# Nanobody substitutions at the surface of a DUF2948 family protein

The target is a DUF2948 family protein from Alphaproteobacteria, or possibly one domain of it. Its binding site is a partly hydrophobic face of β-strands, bordered by loops and charged residues. The binder is a 116-residue nanobody, numbered sequentially rather than by an antibody scheme.

Target sequence: MNDRQKLAALDLADLTVLSSLLQDATVLVGDMGYDAEAEQFMLVAARFITEDDHNRRRLMGVNIDGVKRARRYGIDLNRKEDVLSLLSVTFSGMSVDLTFSGDAMLTLETDQIRVFAADLDEGWVTGFQPSHNSD

Starting nanobody: EVQLVESGGGQVETGGSLRLSCQASGSTSRINLMAWFRQRPGKEREFVATIMLRGGTATYGSSVKGRFTISRDNAKSTVYLQMNSLKPEDTAVYYCYAMYGRGESWGQGTQVTVSS

The two are predicted to dock like this:
Amino acid sequence: MNDRQKLAALDLADLTVLSSLLQDATVLVGDMGYDAEAEQFMLVAARFITEDDHNRRRLMGVNIDGVKRARRYGIDLNRKEDVLSLLSVTFSGMSVDLTFSGDAMLTLETDQIRVFAADLDEGWVTGFQPSHNSD
Amino acid sequence: EVQLVESGGGQVETGGSLRLSCQASGSTSRINLMAWFRQRPGKEREFVATIMLRGGTATYGSSVKGRFTISRDNAKSTVYLQMNSLKPEDTAVYYCYAMYGRGESWGQGTQVTVSS
Repeated sequence: MNDRQKLAALDLADLTVLSSLLQDATVLVGDMGYDAEAEQFMLVAARFITEDDHNRRRLMGVNIDGVKRARRYGIDLNRKEDVLSLLSVTFSGMSVDLTFSGDAMLTLETDQIRVFAADLDEGWVTGFQPSHNSD
Repeated sequence: EVQLVESGGGQVETGGSLRLSCQASGSTSRINLMAWFRQRPGKEREFVATIMLRGGTATYGSSVKGRFTISRDNAKSTVYLQMNSLKPEDTAVYYCYAMYGRGESWGQGTQVTVSS
């Protein structure tokens, strides 16, 4: 865990870094949730470890605070095994928006950027471990 | 703030089983994910298992998948790690982890020793 990424995003510049870390990350529908009483949105994403290694991924937990309301488009929350590809994380001044492939989107209503994200594992090859001779 | 206390560590023979517990206290309503990590002798801390406390999805490290099971009791703010078919390479200090709105917390660890 020595190369573990950990990020507290409090402004647009921080959010841009987070969005870059999460570009093309995969998210299971069952690995996201909103707690309205705590005003927290959470997801677990399998993000790329490096830009040049599209076969290696690492789990990252992402918690977003101050979310007054979560709205979804193109996502069936009952299909917990569905996999979404995350394209970007942006802030409009009124929401943090998660844009996925296939025109899927989450709009997390908040007037501030309060995100904590941290890597949860060492990473793996999609279907294989990195550095295994499994050609 | 969140405090984590591990228990259930000990010594067991190869092929045996142990069940670890981690109880959270403090601002526990803010916790949305808990996990287990371990540090084997001479190695860096490594991922074992994680579970979202809402939704119930669990994920495992490749070396433990099929042998270890993470579960939760949200009413008690507790997660468990059932460790079956233990091997000497599972010998480690096992750490509990929680992610919550302001950041993260780590437990102090519990020793698991698997003898040949």

All structures and outcomes described here are model predictions, not experimental measurements. Each step makes substitutions in the current lead and is compared with it.

## CDR2 and the central strands

Step 1 is Thr57Ile/Met99Phe. In CDR2, Thr57 hydrogen-bonds to target Asp31 and the Gly30 backbone, while Met99 in CDR3 rests on target Met42, Gly61, Phe116 and Ala118. The variant is predicted to bind far worse and has no reliable pose. Losing the hydroxyl at 57 or crowding the strands with a rigid ring could each be responsible.

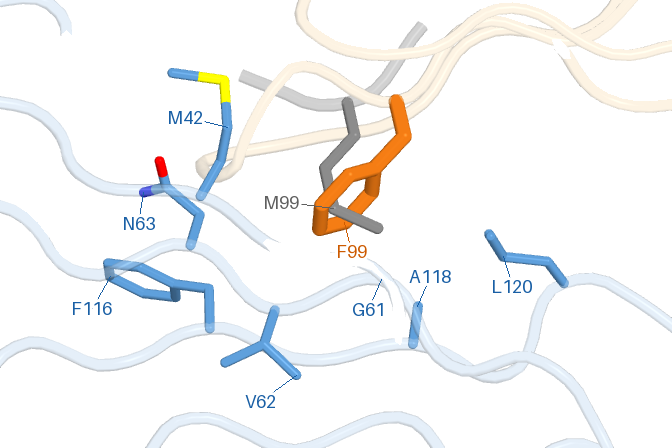
Met99Phe beside target Met42, Gly61, Phe116 and Ala118, with the old side chain gray, the new one orange and target residues blue. Throughout, dashed lines are the polar contacts of just the one model drawn; the discussion ignores those that don't recur across predictions.

Step 2, Arg54Val/Thr57Ser, replaces the same threonine and an arginine that forms a salt bridge with target Asp35. Computed binding goes up, and this design becomes the current lead. Val54 lies against target Gly33 and Asp35, and Ser57 keeps a hydrogen bond to Asp31. Compact packing may serve as well as an exposed salt bridge, though the two substitutions cannot be judged separately.

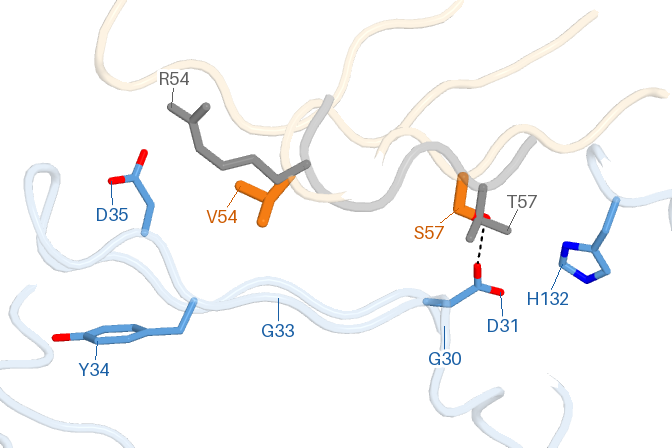
Arg54Val/Thr57Ser with target Gly30, Asp31, Gly33 and Asp35.

## CDR1 and CDR3 around target Gln40

Step 3 makes Arg30Asn/Gly101Ser. Arg30 in CDR1 hydrogen-bonds to target Gln40 and pairs with Asp65, and the Gly101 backbone bonds to target Gln40 and Asn63. The result is expected to be a weaker binder. Ser101 bonds to Gln40 and touches Asp65, but Asn30 only grazes Gln40, so the lost arginine contacts are a plausible cost.

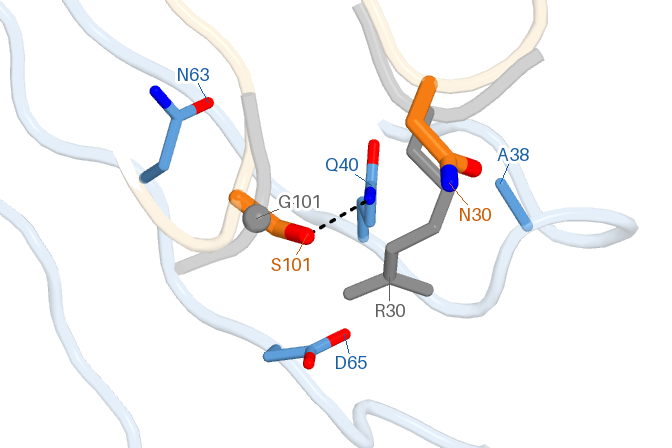
Arg30Asn/Gly101Ser with target Ala38, Gln40, Asn63 and Asp65.

In step 4, Tyr100Arg replaces a residue that only brushes target Gln40. Computed binding is essentially unchanged, and the tyrosine stays. The Arg100 backbone bonds to target Asn63 while binder Gly101 loses its bond to Gln40, perhaps an even trade.

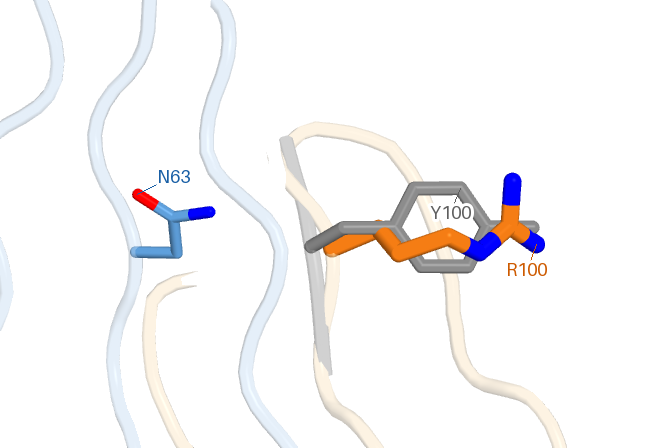
Tyr100Arg near target Asn63.

## The flanks and hydrophobic core

Step 5 is Ala58Thr/Gly103Met. Ala58 shares a backbone hydrogen bond with target Asn133, and Gly103 has marginal contact with target Phe116. Computed binding goes down sharply. Thr58 holds no stable contact, Met103 adds almost none, and binder Arg30 loses its backbone bond to target Gln40. Bulkier side chains may shift the loops and disturb contacts elsewhere.

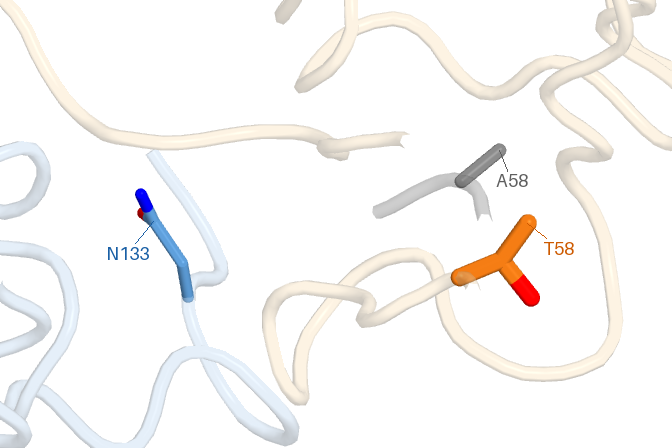
Ala58Thr near target Asn133.

Step 6, Leu33Phe/Met52Ile, alters two hydrophobic residues: Leu33 sits on target Met42 and Leu120, and Met52 spans target Asp31, Met32, Met42 and Val44. This design is predicted to bind much worse. Phe33 additionally reaches Gly61, but Ile52 loses Met32 and Val44. The shorter, branched isoleucine probably covers less of the patch, although the ring at 33 may also fit poorly.

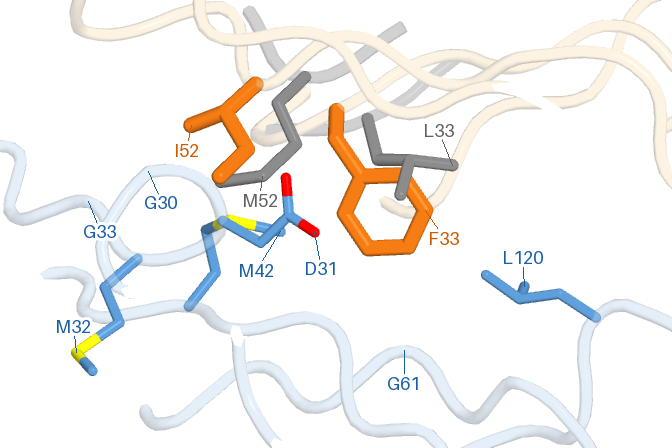
Leu33Phe/Met52Ile with target Asp31, Met32, Met42, Gly61 and Leu120.

## The CDR2 turn and the CDR3 loop

Step 7 introduces Gly55Asn, at a position with no lasting target contact. The variant is expected to be a stronger binder and takes over as the current lead. Asn55 hydrogen-bonds to the backbone of target Gly30 and Met32. Its amide likely satisfies exposed backbone groups that glycine cannot reach, outweighing a lost bond between binder Gly101 and target Gln40.

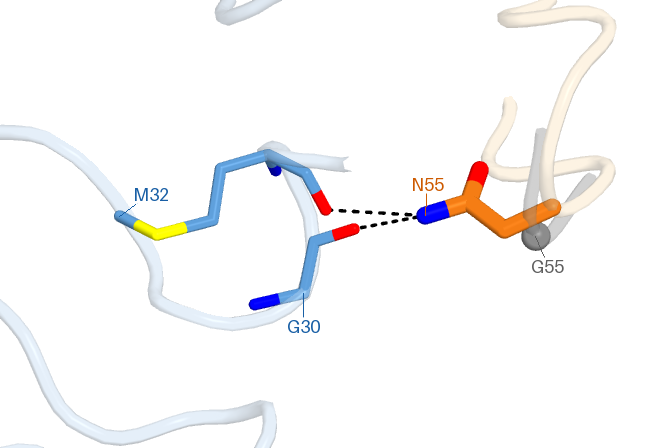
Gly55Asn with target Gly30 and Met32.

Step 8 is Gly101Gln/Gly103Tyr. The Gly101 backbone bonds to target Asn63, and Gly103 skims target Phe116. Computed binding goes down. Neither new side chain makes more than glancing contact, and binder Arg30 loses its salt bridge to target Asp65. The glycines may allow a loop shape that larger residues disfavor.

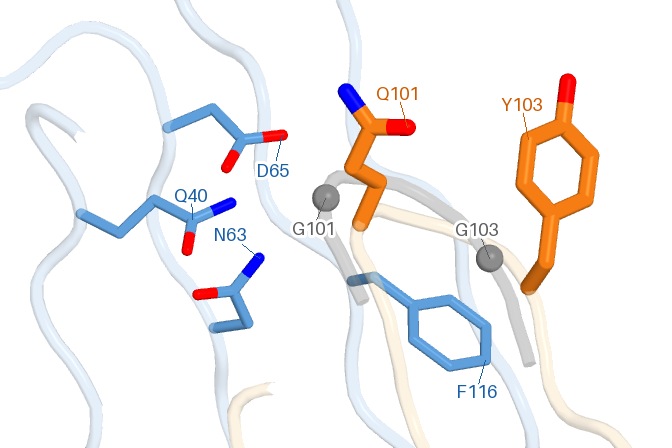
Gly101Gln/Gly103Tyr with target Gln40, Asn63, Asp65 and Phe116.

Step 9 repeats Tyr100Arg, now alongside Asn55, with the tyrosine still scarcely touching target Gln40. Predicted binding is about the same, so the current lead stands. Arg100 merely grazes target Asn63 and Phe116, suggesting that this side chain contributes little.

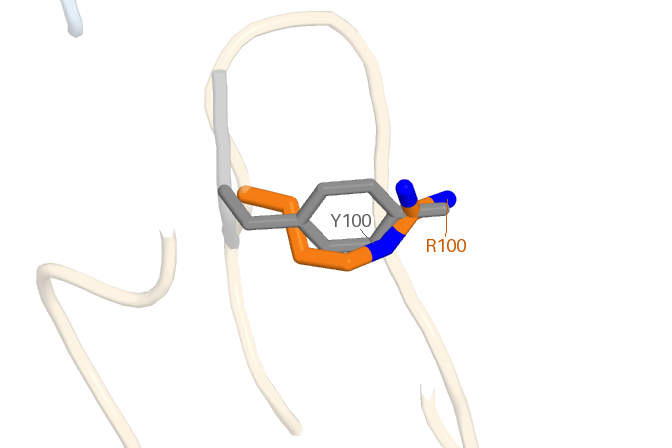
Tyr100Arg, with no target residue close enough to be drawn.

Step 10, Val54Arg/Gly103Asn, exchanges the valine against target Gly33 and Asp35 and the glycine at the fringe of Phe116. The design is predicted to bind far worse, and no dependable pose emerges. Since the starting nanobody docks with Arg54, suspicion falls on Asn103 or on arginine in its altered surroundings.

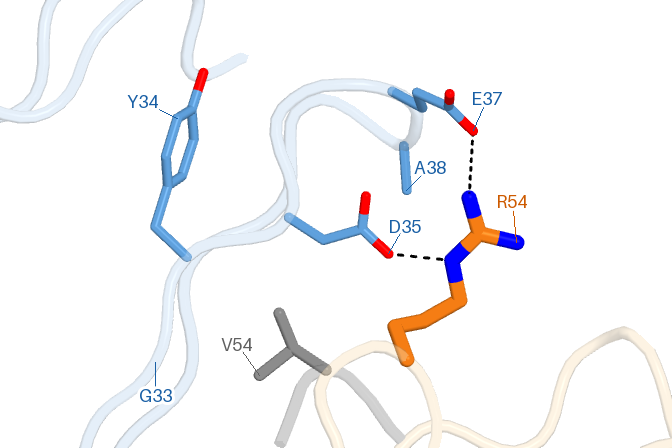
Val54Arg with target Gly33, Tyr34, Asp35 and Glu37.

## The central strands and their rim

Step 11 makes Asn32Gly/Met99Leu. Asn32 contacts target Met42 and hydrogen-bonds to Asn63, while Met99 covers target Met42, Gly61, Phe116 and Ala118. The pair is predicted to bind better and becomes the current lead. Gly32 makes only light contact, and Leu99 keeps Met42, Gly61 and Phe116 while trading Ala118 for Asn63. Removing the asparagine may make room for leucine to settle, but neither substitution is tested alone.

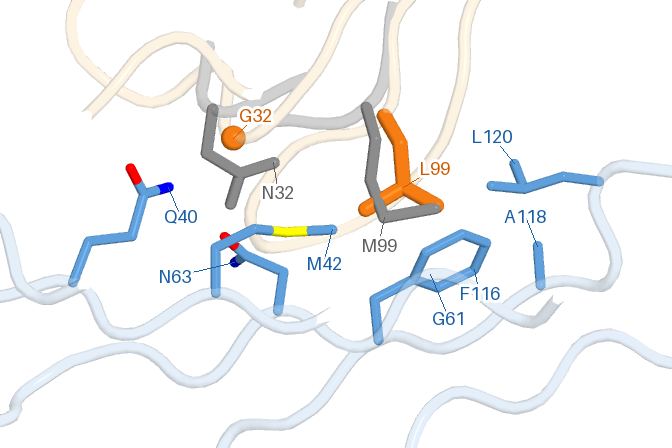
Asn32Gly/Met99Leu with target Met42, Gly61, Asn63 and Phe116.

Step 12 is Ser29Lys/Tyr100Leu. Ser29 lightly touches target Ala38 and Gln40, as Tyr100 does Asn63 and Phe116. Computed binding hardly moves, and the pair is not kept. Lys29 gains a salt bridge to target Glu37, Leu100 stays peripheral, and binder Tyr97 loses contact with target Leu120. An exposed charge pair may gain little in competition with water.

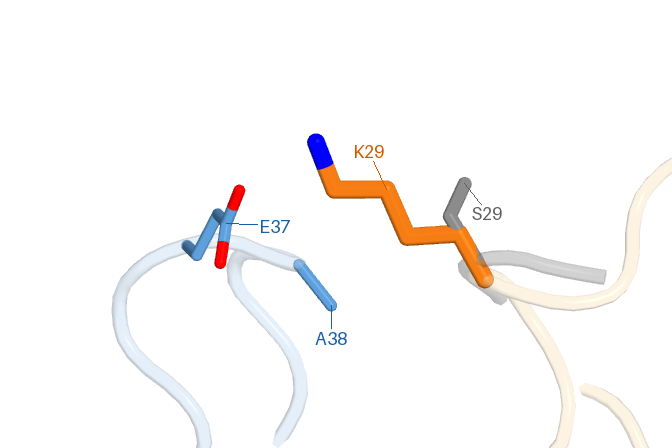
Ser29Lys with target Glu37 and Ala38.

In step 13, Gly32Thr/Glu104Trp replaces the glycine near target Gln40, Met42 and Asn63 and a glutamate that pairs with target Arg4 and Lys6 while resting on Phe116. A far weaker binder is expected, and its placement is uncertain. Tryptophan cannot keep those salt bridges, and threonine may crowd binder Leu99.

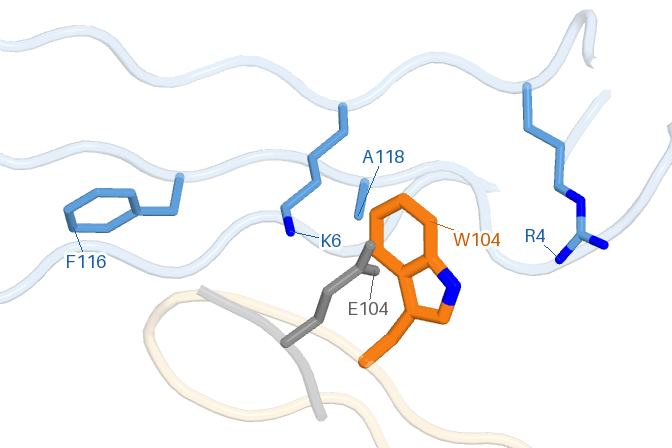
Glu104Trp with target Arg4, Lys6, Phe116 and Ala118.

Step 14, Tyr100Phe, removes the hydroxyl from a residue on the margins of target Asn63 and Phe116. Predicted binding stays level, and Tyr100 is retained. Phe100 makes the same faint contacts, so the hydroxyl appears dispensable.

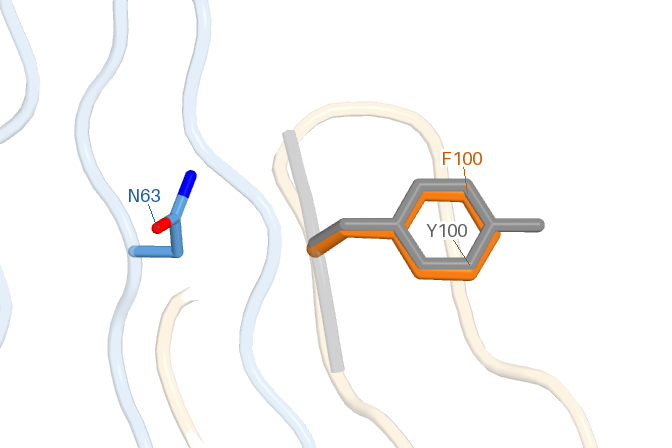
Tyr100Phe near target Asn63.

Step 15 is Asn55Ile/Tyr97Asp. Asn55 bonds to the backbone of target Gly30 and Met32, and Tyr97 bonds to target Arg4 and lies on Leu120. Computed binding goes down steeply, leaving no trustworthy pose. Isoleucine lacks the amide, and aspartate puts a charge where a ring covered leucine; either could explain the loss.

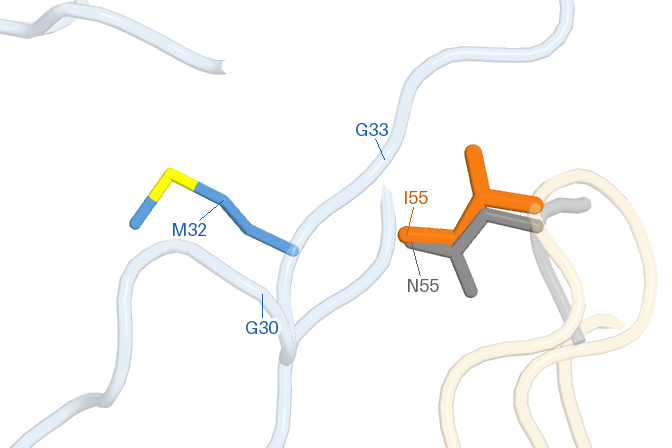
Asn55Ile with target Gly30, Met32 and Gly33.

## What the target asks of a binder

The best design comes from step 11 and carries Asn32Gly/Arg54Val/Gly55Asn/Thr57Ser/Met99Leu. It has a confidently modelled interface and is predicted to bind far better than the starting nanobody.

Final nanobody: EVQLVESGGGQVETGGSLRLSCQASGSTSRIGLMAWFRQRPGKEREFVATIMLVNGSATYGSSVKGRFTISRDNAKSTVYLQMNSLKPEDTAVYYCYALYGRGESWGQGTQVTVSS

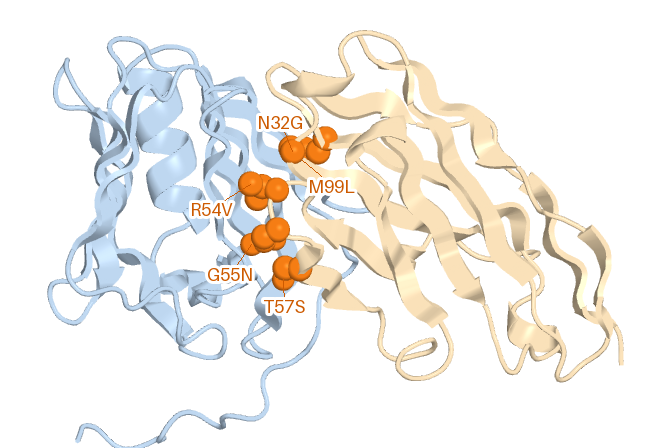
The final complex, with the target pale blue, the binder pale orange and side chains that differ from the start as orange spheres.

The predictions favor aliphatic side chains on the strands around target Met42, supplied by binder Leu33, Met52 and Leu99, with glycine at 32. Binder Phe37, Phe47 and Tyr97 add aromatic cover over target Leu120. Along target Gly30 to Asp35, they favor compact CDR2 residues: valine at 54 for packing, and asparagine at 55 and serine at 57 for hydrogen bonds. Only Asn55 shows its predicted benefit in isolation.

At the rim, the favored designs keep binder Arg30 opposite target Asp65, and binder Glu104 opposite target Arg4 and Lys6. Binder position 100 tolerates varied side chains without gain. The predictions argue against rings at binder 33 or 99, isoleucine at 52, 55 or 57, and replacing Gly101 or Gly103, although each of these warnings rests on paired substitutions.